# Fitting an antibody to the helices of a MerR-type protein

A helical surface that mixes leucines and alanines with glutamines and charged side chains poses a chemical problem. A binder gains by covering nonpolar groups, but pays for any polar group it strips of water and leaves without a partner. The target here, an HTH merR-type domain-containing protein from Pseudomonadota, presents such a surface to an antibody Fv.

Target sequence: MKTYAISEVAARLGLSAHALRYYERAGLLDPVTRVAGRRRYAETDLAWIRFIQRLRATGMPMRQIGGYAQLRRQGEASVDARLALLQEHLQRLAVRESELVAHRAALTEKIEVYRRMQRSAVSNSGKGERK

Starting design: VH: EVQLQESGPSLVKPSQTLSLTCSVTGDSKTINYLSWIRKFPGNKLEYMGYIILSIYTYYHPSLKSRISITRDTSKNQYYLQLNSVTTEDTATYYCASNIGRVWGAGTTVTVSS VL: DIVLTQSPATLSVTPGDSVSLSCRASQSVSNLRHWYQQKSHESPRLLIKYGTTLVSGIPSRFSGSGSGTDFTLSINSVETEDFGMYFCQQVYSATRTFGGGTKLEIK

A model of the two together, with the target as the first chain:
């Protein structure tokens, strides 16, 4: 089985070694296997860390990520609870998406206001220099 | 094995707050999430909401303005609070664990003046 | 909101008959669906979880089948202890809606 040193995981996932150690201390990861005193990560550990990154990037509170990790350790007994957490998170994402669409529309409108002002200024600028 | 039992008043007046307790006995550490469900006269079931560990609660949208679900891990108890009740809240109230593997016996609550 | 419609509302049978109870969802709920039995003066009992998985301790005469929009609880050779109410539930969405129930009664 291929395993990775902490520096290799950090490079592959775009994380610092400090963040990876924090994930372990915070209980988001099970204690990572050590060989000769050094952490060794399996491919399944990388897949799990990528999922944590996705939850964080989409704004799941750390307390809920920690609860998800706690539930995950229980296997099939917690599938319903884990599903419920992800369903709620997905609903919050949908709300955020709608907000971003509205913000983008408002920005687009503002840009068009300035383009109209620029066109008017060009009409009047035949007398002056532009820097 | 886990056992659930609801307790609370059997009669509540309109506009008051209904408060119920779900007591857990047995292997309480196997409960990852606890639900409150009610059965109206006429055999209609309504899923009211749930609490996952102590980190997340869900409330049915029709109840969201007046429902609260909480837990006390030291007492192995879960609580339902429903504010501003009306006669339409008359039902048998159940707590249930996880995917409904274990249910309490239910407690019938009548809302009447 | 996902609506579950159970049919028939009442099913009258003789012990020994085989029956099928239907549940139709207003949108696909995948395999995120359950079946419960509730006898008079008892709490609901989980029979089938995740569409087709028989819960430990439930007799093998019960089975679940179907799709995410049309699903069925089957009882092979109904026994007298099987009479009562049957409910489907979806857990695809957080609302976790129940169907209106089917009453299985003796003919």
């Amino acid at each position: 089985m291929k395993t990775y040193a902490i520096s290799e995981v950090a490079a592959r996932l775009g994380l610092s070694a400090h963040a990876l150690r924090y994930y372990e201390r915070a209980g988001l990861l099970d204690p990572v296997t050590r060989v000769a005193g050094r952490r060794r990560y399996a491919e399944t550990d990388l897949a799990w860390i990528r999922f944590i990154q996705r939850l964080r990037a989409t704004g799941m509170p750390m307390r809920q990520i920690g609860g998800y990790a706690q539930l995950r350790r229980q296997g099939e007994a917690s599938v319903d609870a884990r599903l419920a957490l992800l369903q709620e998170h997905l609903q919050r994402l949908a709300v955020r998406e709608s907000e971003l669409v509205a913000h983008r529309a408002a920005l687009t409108e503002k840009i068009e206001v300035y383009r109209r002002m620029q066109r008017s200024a060009v009409s009047n600028s035949g007398k002056g220099e532009r820097k | 094995e886990v056992q659930l039992q609801e307790s609370g008043p059997s009669l509540v007046k309109p506009s008051q707050t209904l408060s119920l307790t779900c007591s857990v006995t047995g292997d309480s550490k196997t409960i990852n999430y606890l639900s409150w469900i009610r059965k109206f006269p006429g055999n209609k079931l309504e899923y009211m909401g749930y609490i996952i560990l102590s980190i997340y609660t869900y409330y049915h949208p029709s109840l969201k303005s007046r429902i609260s679900i909480t837990r006390d891990t030291s007492k192995n108890q879960y609580y339902l609070q429903l504010n501003s009740v009306t006669t339409e809240d008359t039902a048998t109230y159940y707590c249930a664990s996880n995917i409904g593997r274990v249910w309490g016996a239910g407690t019938t609550v009548t809302v009447s003046s | 909101d996902i609506v579950l419609t159970q049919s028939p509302a009442t099913l009258s049978v003789t012990p020994g008959d085989s029956v099928s109870l239907s549940c139709r969802a207003s949108q696909s709920v995948s395999n995120l669906r359950h079946w419960y039995q509730q006898k008079s003066h008892e709490s609901p009992r989980l029979l089938i979880k995740y569409g087709t998985t028989l819960v430990s301790g439930i007799p093998s005469r019960f089975s679940g089948s179907g799709s995410g929009t049309d699903f069925t609880l089957s009882i092979n050779s109904v026994e007298t202890e099987d009479f009562g109410m049957y409910f489907c539930q979806q857990v695809y969405s957080a609302t976790r809606t129940f169907g209106g129930g089917t009453k299985l009664e003796i003919k």

All structures and effects on binding described here are computed by a model, not measured. Residues are numbered sequentially along each chain, without an antibody numbering scheme, and binder residues are labelled VH or VL.

At the start, the VH loops cover target residues from Arg63 to Glu88. The light chain touches target Leu83 and Gln87, and VL Arg96 forms a salt bridge with target Asp80. Each variant is built on the best design so far, the incumbent, and compared with it.

## 1. VH Asn32 and Tyr50

The first variant puts glycine in place of VH Asn32 and glutamate in place of VH Tyr50. It underperforms in silico, so the starting design stays. There, Asn32 in CDR-H1 touches target Leu71 and hydrogen-bonds to Gln74, while Tyr50 in CDR-H2 covers target Ala84. The model cannot place the variant reliably. Removing a side chain or bringing charge to an alanine could each be costly, but the effects cannot be separated.

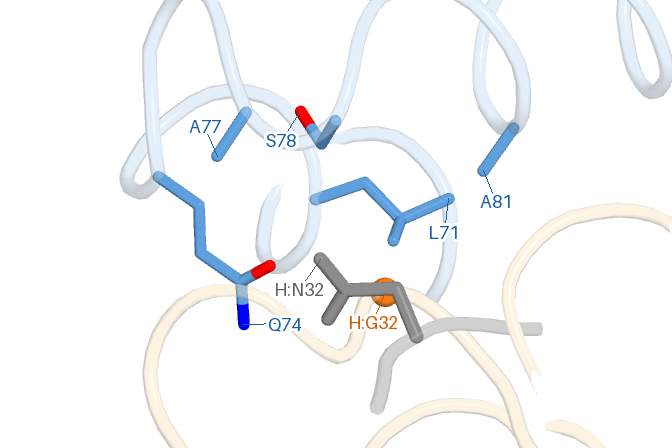
Glycine (orange) in place of VH Asn32 (gray), with target Leu71, Gln74, Ala77, Ser78 and Ala81 in blue. Dashes in these pictures mark polar contacts in a single prediction; some don't hold up in repeat predictions, and the text doesn't count them.

## 2. VH Tyr33

With leucine in place of VH Tyr33, the design is more likely to bind, by the model, and becomes the incumbent. The CDR-H1 tyrosine lies against target Asp80 and Ala81 and hydrogen-bonds to the aspartate. Leucine keeps only the Ala81 contact, while VH Ile52 trades target Ala81 for Ala84. A compact nonpolar fit may be worth more here than a hydrogen bond that water could also supply.

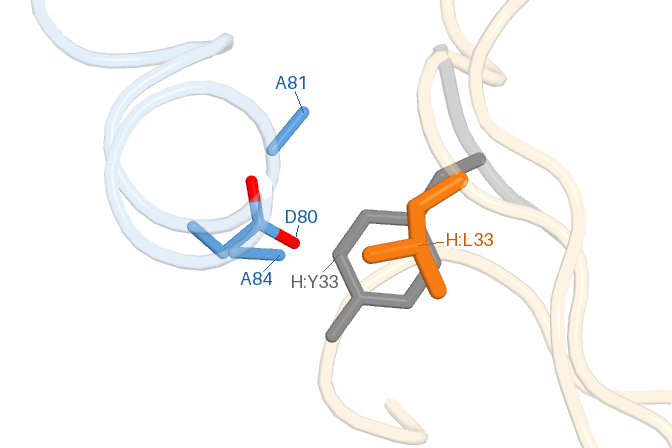
Leucine in place of VH Tyr33, beside target Asp80, Ala81 and Ala84.

## 3. VH Asn32 and Ile55

Next come phenylalanine in place of VH Asn32 and valine in place of VH Ile55. The pair outperforms the incumbent in silico, and both are kept. Phenylalanine gives up the hydrogen bond to target Gln74 but spreads across Leu71, Gln74, Ala77 and Ser78. In CDR-H2, the shorter valine retains target Arg63, Gln64 and Gly67 and loses Leu85. The ring's wider coverage is a plausible source of the gain, though neither substitution is tested alone here.

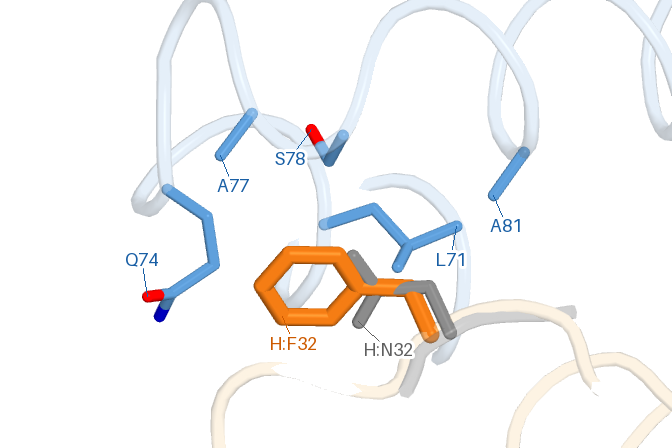
Phenylalanine in place of VH Asn32, with target Leu71, Gln74, Ala77, Ser78 and Ala81.

## 4. VH Val55

Glutamine in place of VH Val55 makes the design far less likely to bind, by the model, and valine stays. Where valine nestles against target Arg63, Gln64 and Gly67, glutamine only grazes Arg63. Neighbouring VH Ser54 also loses its backbone hydrogen bond to that arginine, and a new contact between VH Leu33 and target Asp80 does not compensate. Glycine leaves a shallow spot on a helix, which probably suits a branched hydrocarbon better than a flexible amide.

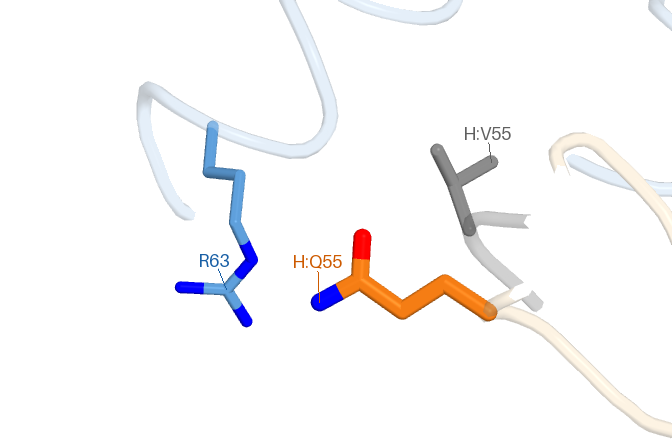
Glutamine in place of VH Val55 near target Arg63, with the old binder laid onto the new pose.

## 5. VH Ile52 and VL Leu32

This variant combines asparagine in place of VH Ile52 with isoleucine in place of VL Leu32. It underperforms badly in silico and is dropped. In the incumbent, Ile52 in CDR-H2 rests on target Ala84 and Leu85, and Leu32 in CDR-L1 meets target Leu83. No dependable arrangement emerges for the variant. One substitution adds polarity at a hydrophobic contact and the other moves a branch point, and either could contribute.

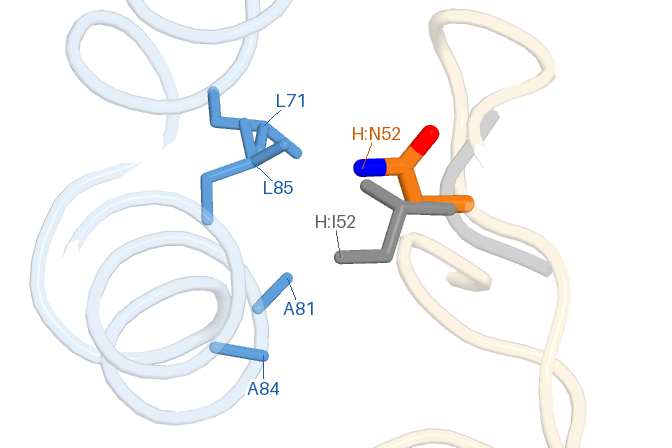
Asparagine in place of VH Ile52, laid onto the earlier pose beside target Leu71, Ala81, Ala84 and Leu85.

## 6. VH Ser54

Asparagine in place of VH Ser54 performs about the same in silico, so serine remains. Both versions of this CDR-H2 residue make a backbone hydrogen bond with target Arg63. A main-chain interaction can survive a change of side chain, which may explain the tolerance.

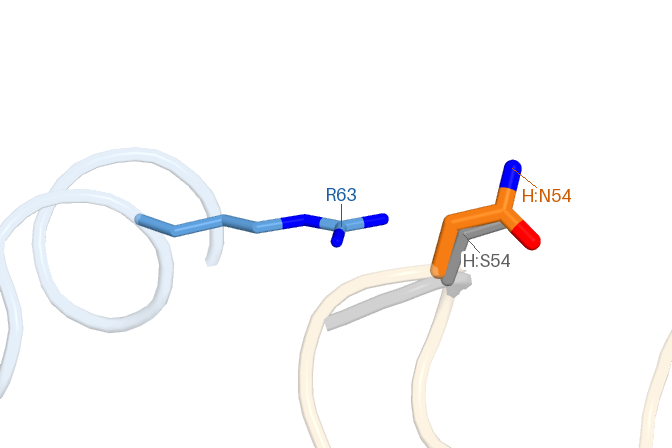
Asparagine in place of VH Ser54, next to target Arg63.

## 7. VH Leu33 and Val55

Lysine in place of VH Leu33 arrives together with glutamate in place of VH Val55. By the model, the result is much less likely to bind, and neither is retained. Leucine covers target Ala81 and valine sits against target Arg63, Gln64 and Gly67, but the variant's placement is too uncertain to assign contacts. Although target Asp80 and Arg63 offer opposite charges nearby, pairing may not repay the cost of pulling charged groups out of water. Each substitution's share is unknown.

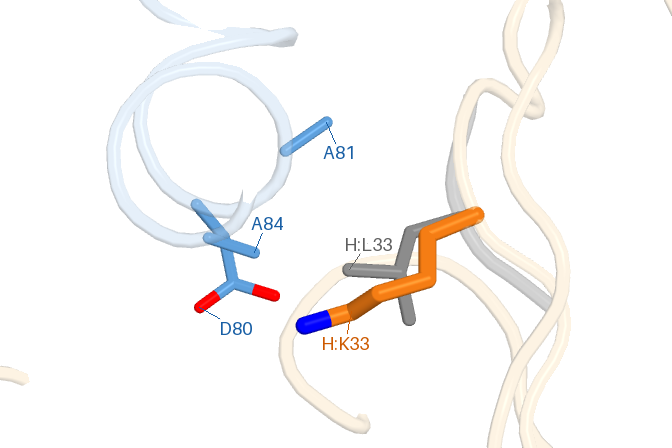
Lysine in place of VH Leu33, laid onto the earlier pose with target Asp80, Ala81 and Ala84.

## 8. VH Asn98

With aspartate in place of VH Asn98, the design is about as likely to bind, by the model, and the incumbent stands. Either residue at this CDR-H3 position only brushes target Asp80. The contact is perhaps too marginal for the added negative charge to matter.

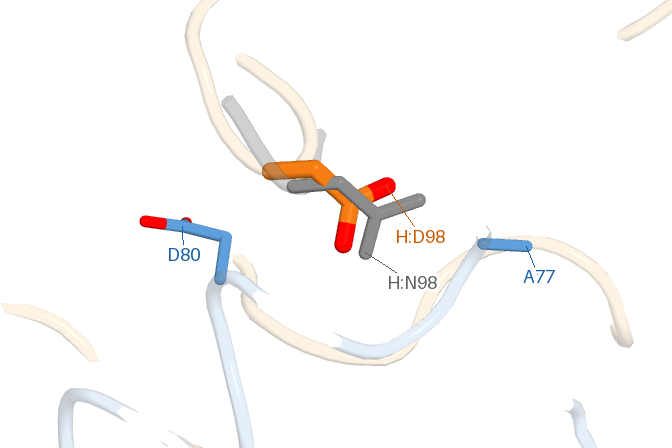
Aspartate in place of VH Asn98, with target Ala77 and Asp80.

## 9. VH Ile52

Asparagine in place of VH Ile52, now on its own, underperforms in silico and is set aside. Isoleucine's packing against target Ala84 and Leu85 disappears, and the antibody adopts a different pose, with asparagine hydrogen-bonded to the backbone of target Gly14. This suggests that a hydrophobic residue here helps anchor the original arrangement. The loss is smaller than in variant 5, hinting that the VL substitution adds to the damage there.

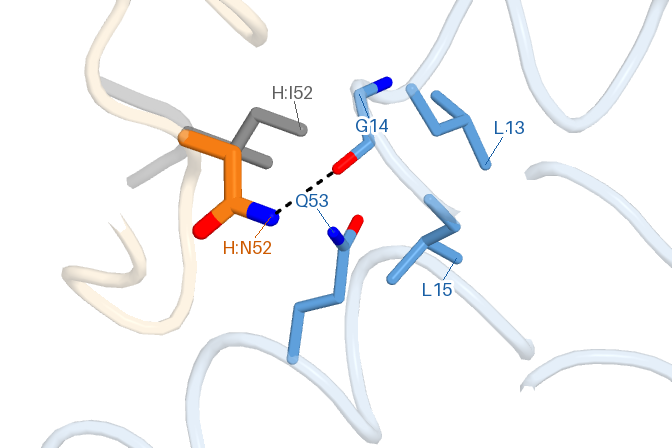
Asparagine in place of VH Ile52 near target Leu13, Gly14, Leu15 and Gln53, with the old binder laid onto the new pose.

## 10. VH Leu33

Arginine in place of VH Leu33 leaves the design less likely to bind, by the model, so leucine stays. Arginine exchanges the contact with target Ala81 for a salt bridge to Asp80 and a hydrogen bond to its backbone. Meanwhile, VH Ile52 shifts from target Ala84 to Ala81. The new bonds look attractive, but apparently do not make up for the altered packing and the cost of desolvating a charge.

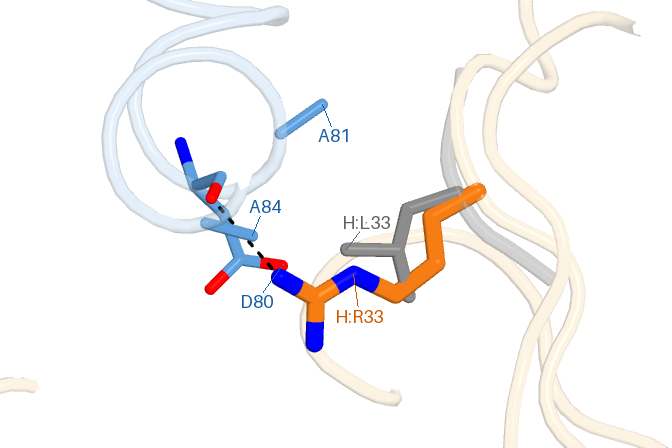
Arginine in place of VH Leu33, beside target Asp80, Ala81 and Ala84.

## 11. VH Leu53 and Ile99

Here the substitutions are methionine in place of VH Leu53 and arginine in place of VH Ile99. The variant underperforms by a wide margin in silico and is discarded. Leu53 in CDR-H2 lies along target Gly67, Gln70 and Leu71, and Ile99 in CDR-H3 leans on target Asp80. Both replacements are longer and more flexible, but without a trustworthy modelled complex, the cause remains open.

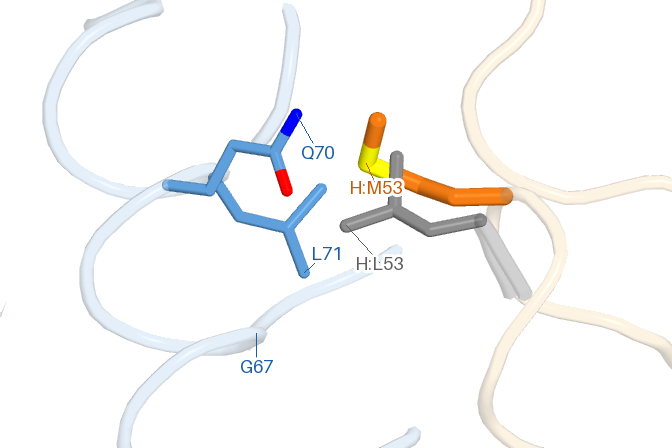
Methionine in place of VH Leu53, with target Gly67, Gln70 and Leu71.

## 12. VH Phe32

A variant with leucine in place of VH Phe32 is less likely to bind, by the model, and phenylalanine is retained. Leucine still reaches target Leu71, Gln74 and Ser78, but misses Ala77. Hydrophobicity alone seems insufficient: a broad, flat ring covers more of this patch, consistent with the reading of variant 3.

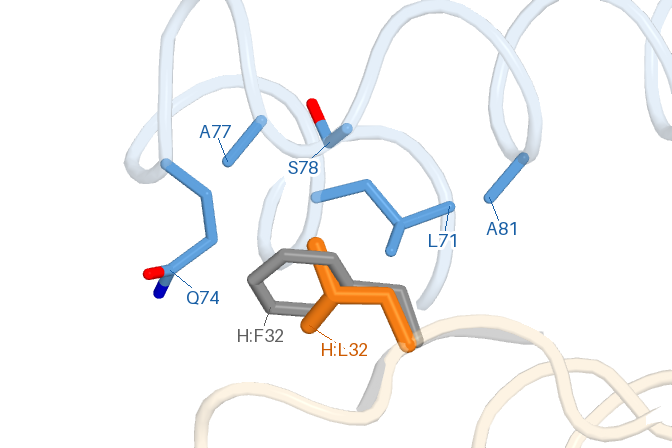
Leucine in place of VH Phe32, with target Leu71, Gln74, Ala77, Ser78 and Ala81.

## 13. VL Val91

Methionine in place of VL Val91, in CDR-L3, roughly matches the incumbent in silico and is not adopted. Valine's backbone hydrogen bond to target Gln87 gives way to methionine packing against Asp80, and VH Ile52 picks up target Ala81. The gains and the loss may simply cancel.

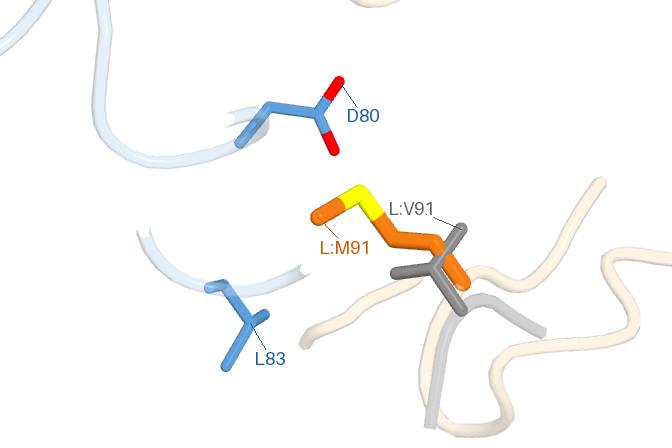
Methionine in place of VL Val91, near target Asp80 and Leu83.

## 14. VH Leu33

With valine in place of VH Leu33, the design underperforms in silico, and the incumbent holds. Valine still touches target Ala81, but the salt bridge between VL Arg96 and target Asp80 is lost. A shorter side chain that branches near the backbone may change how the neighbouring loops settle. Since leucine also fares better than tyrosine and arginine, this position appears to select for shape as well as nonpolar character.

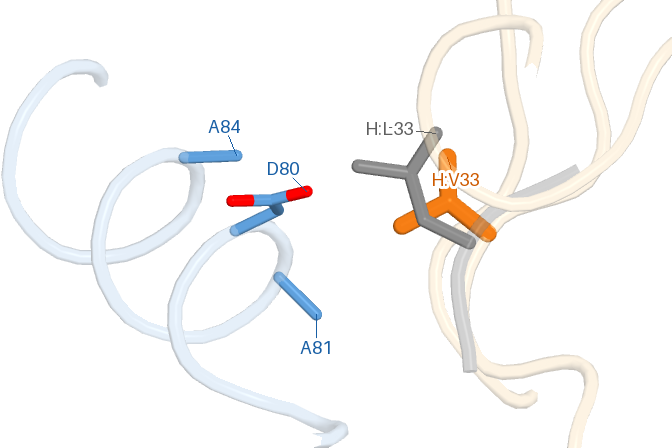
Valine in place of VH Leu33, beside target Asp80, Ala81 and Ala84.

## 15. VL Ala94

Proline in place of VL Ala94 outperforms the incumbent in silico and is carried forward. The CDR-L3 alanine has no consistent contact with the target, whereas proline meets Gln87, Glu88 and Gln91. VH Ile52 also gains target Ala81. Glutamine and glutamate have hydrocarbon stems that a proline ring can rest against, and its restricted backbone may steady the loop as well.

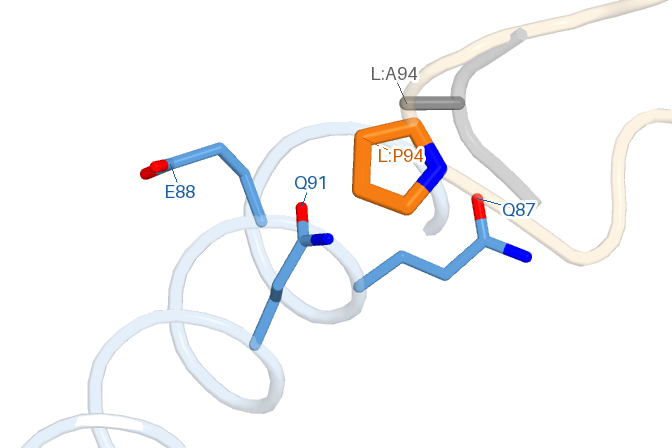
Proline in place of VL Ala94, with target Gln87, Glu88 and Gln91.

## 16. VH Tyr56

Putting leucine in place of VH Tyr56, in CDR-H2, makes the design more likely to bind, by the model, and gives a new incumbent. Leucine keeps tyrosine's contacts with target Leu85 and Glu88 but not Gln64. Nearby, VH Val55 gains a backbone hydrogen bond to target Gln64, and VH Tyr58 now touches target Glu88 and hydrogen-bonds to Gln91. VH Ile52 lets go of target Ala81, and VL Leu32 of target Leu83. The smaller side chain may help chiefly by letting its neighbours engage.

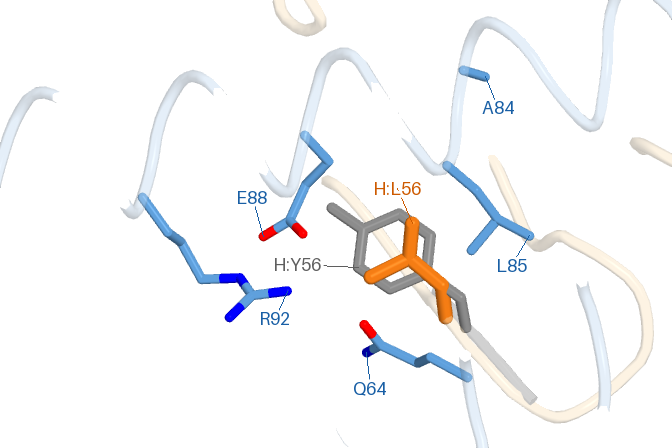
Leucine in place of VH Tyr56, among target Gln64, Ala84, Leu85, Glu88 and Arg92.

## 17. VH Ile99

Aspartate in place of VH Ile99 underperforms in silico, so isoleucine stays. Both pack against target Asp80, and aspartate adds a backbone hydrogen bond, but it also brings negative charges close together. VL Leu32 regains target Leu83, while VH Tyr58 loses its hydrogen bond to target Gln91. Repulsion is the likely penalty, felt more here than at VH position 98, which scarcely reaches the same target residue.

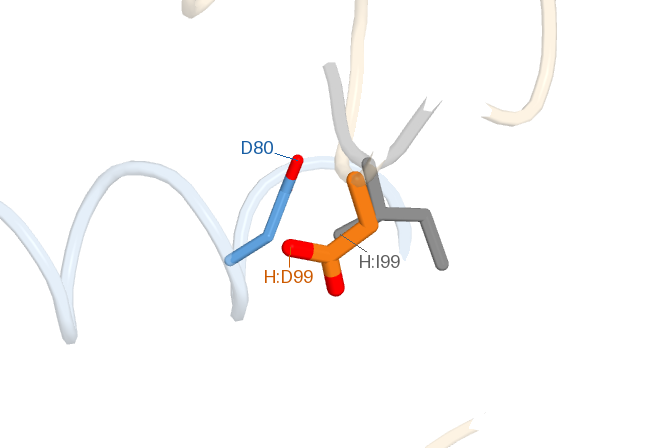
Aspartate in place of VH Ile99, next to target Asp80.

## What this target wants from a binder

The best design overall is variant 16, which by the model is far more likely to bind than the start and has a confidently predicted interface. It carries VH Phe32, Leu33, Val55 and Leu56, along with VL Pro94.

Final design: VH: EVQLQESGPSLVKPSQTLSLTCSVTGDSKTIFLLSWIRKFPGNKLEYMGYIILSVLTYYHPSLKSRISITRDTSKNQYYLQLNSVTTEDTATYYCASNIGRVWGAGTTVTVSS VL: DIVLTQSPATLSVTPGDSVSLSCRASQSVSNLRHWYQQKSHESPRLLIKYGTTLVSGIPSRFSGSGSGTDFTLSINSVETEDFGMYFCQQVYSPTRTFGGGTKLEIK

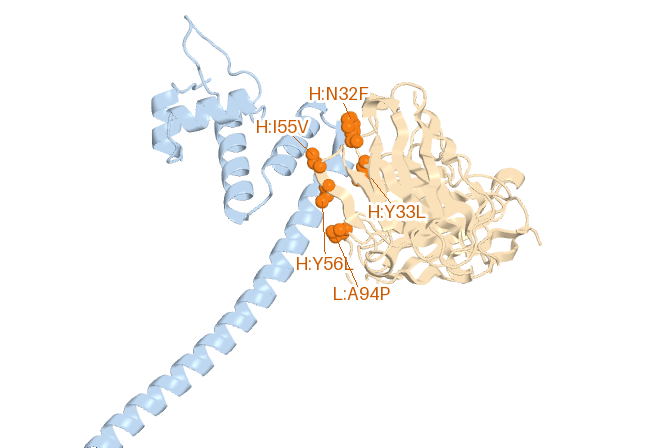
The final complex, with the target pale blue, the binder pale orange and side chains that differ from the start as orange spheres.

The predictions favor nonpolar side chains sized to each spot. In CDR-H1, that means an aromatic ring at VH 32, spanning target Leu71, Gln74, Ala77 and Ser78, and leucine at VH 33 over Ala81. In CDR-H2, it means isoleucine at VH 52 on target Ala84 and Leu85, a compact branched residue at VH 55 beside Gly67, and leucine at VH 56 against Leu85 and Glu88. VH Tyr50, Leu53 and Ile99 fill out the packing, and proline at VL 94 extends it along target Gln87, Glu88 and Gln91.

Polar contacts accompany this packing. VL Arg96 pairs with target Asp80, VH Tyr58 bonds to target Gln91, and backbone hydrogen bonds link VH Val55 to target Gln64 and VL Val91 and Tyr92 to target Gln87.

The predictions disfavor amides at VH 52 and 55, trimming VH 32 to leucine or VH 33 to valine, and negative charge at VH 99. They also caution against trading a good nonpolar fit for a tempting salt bridge, as arginine at VH 33 does.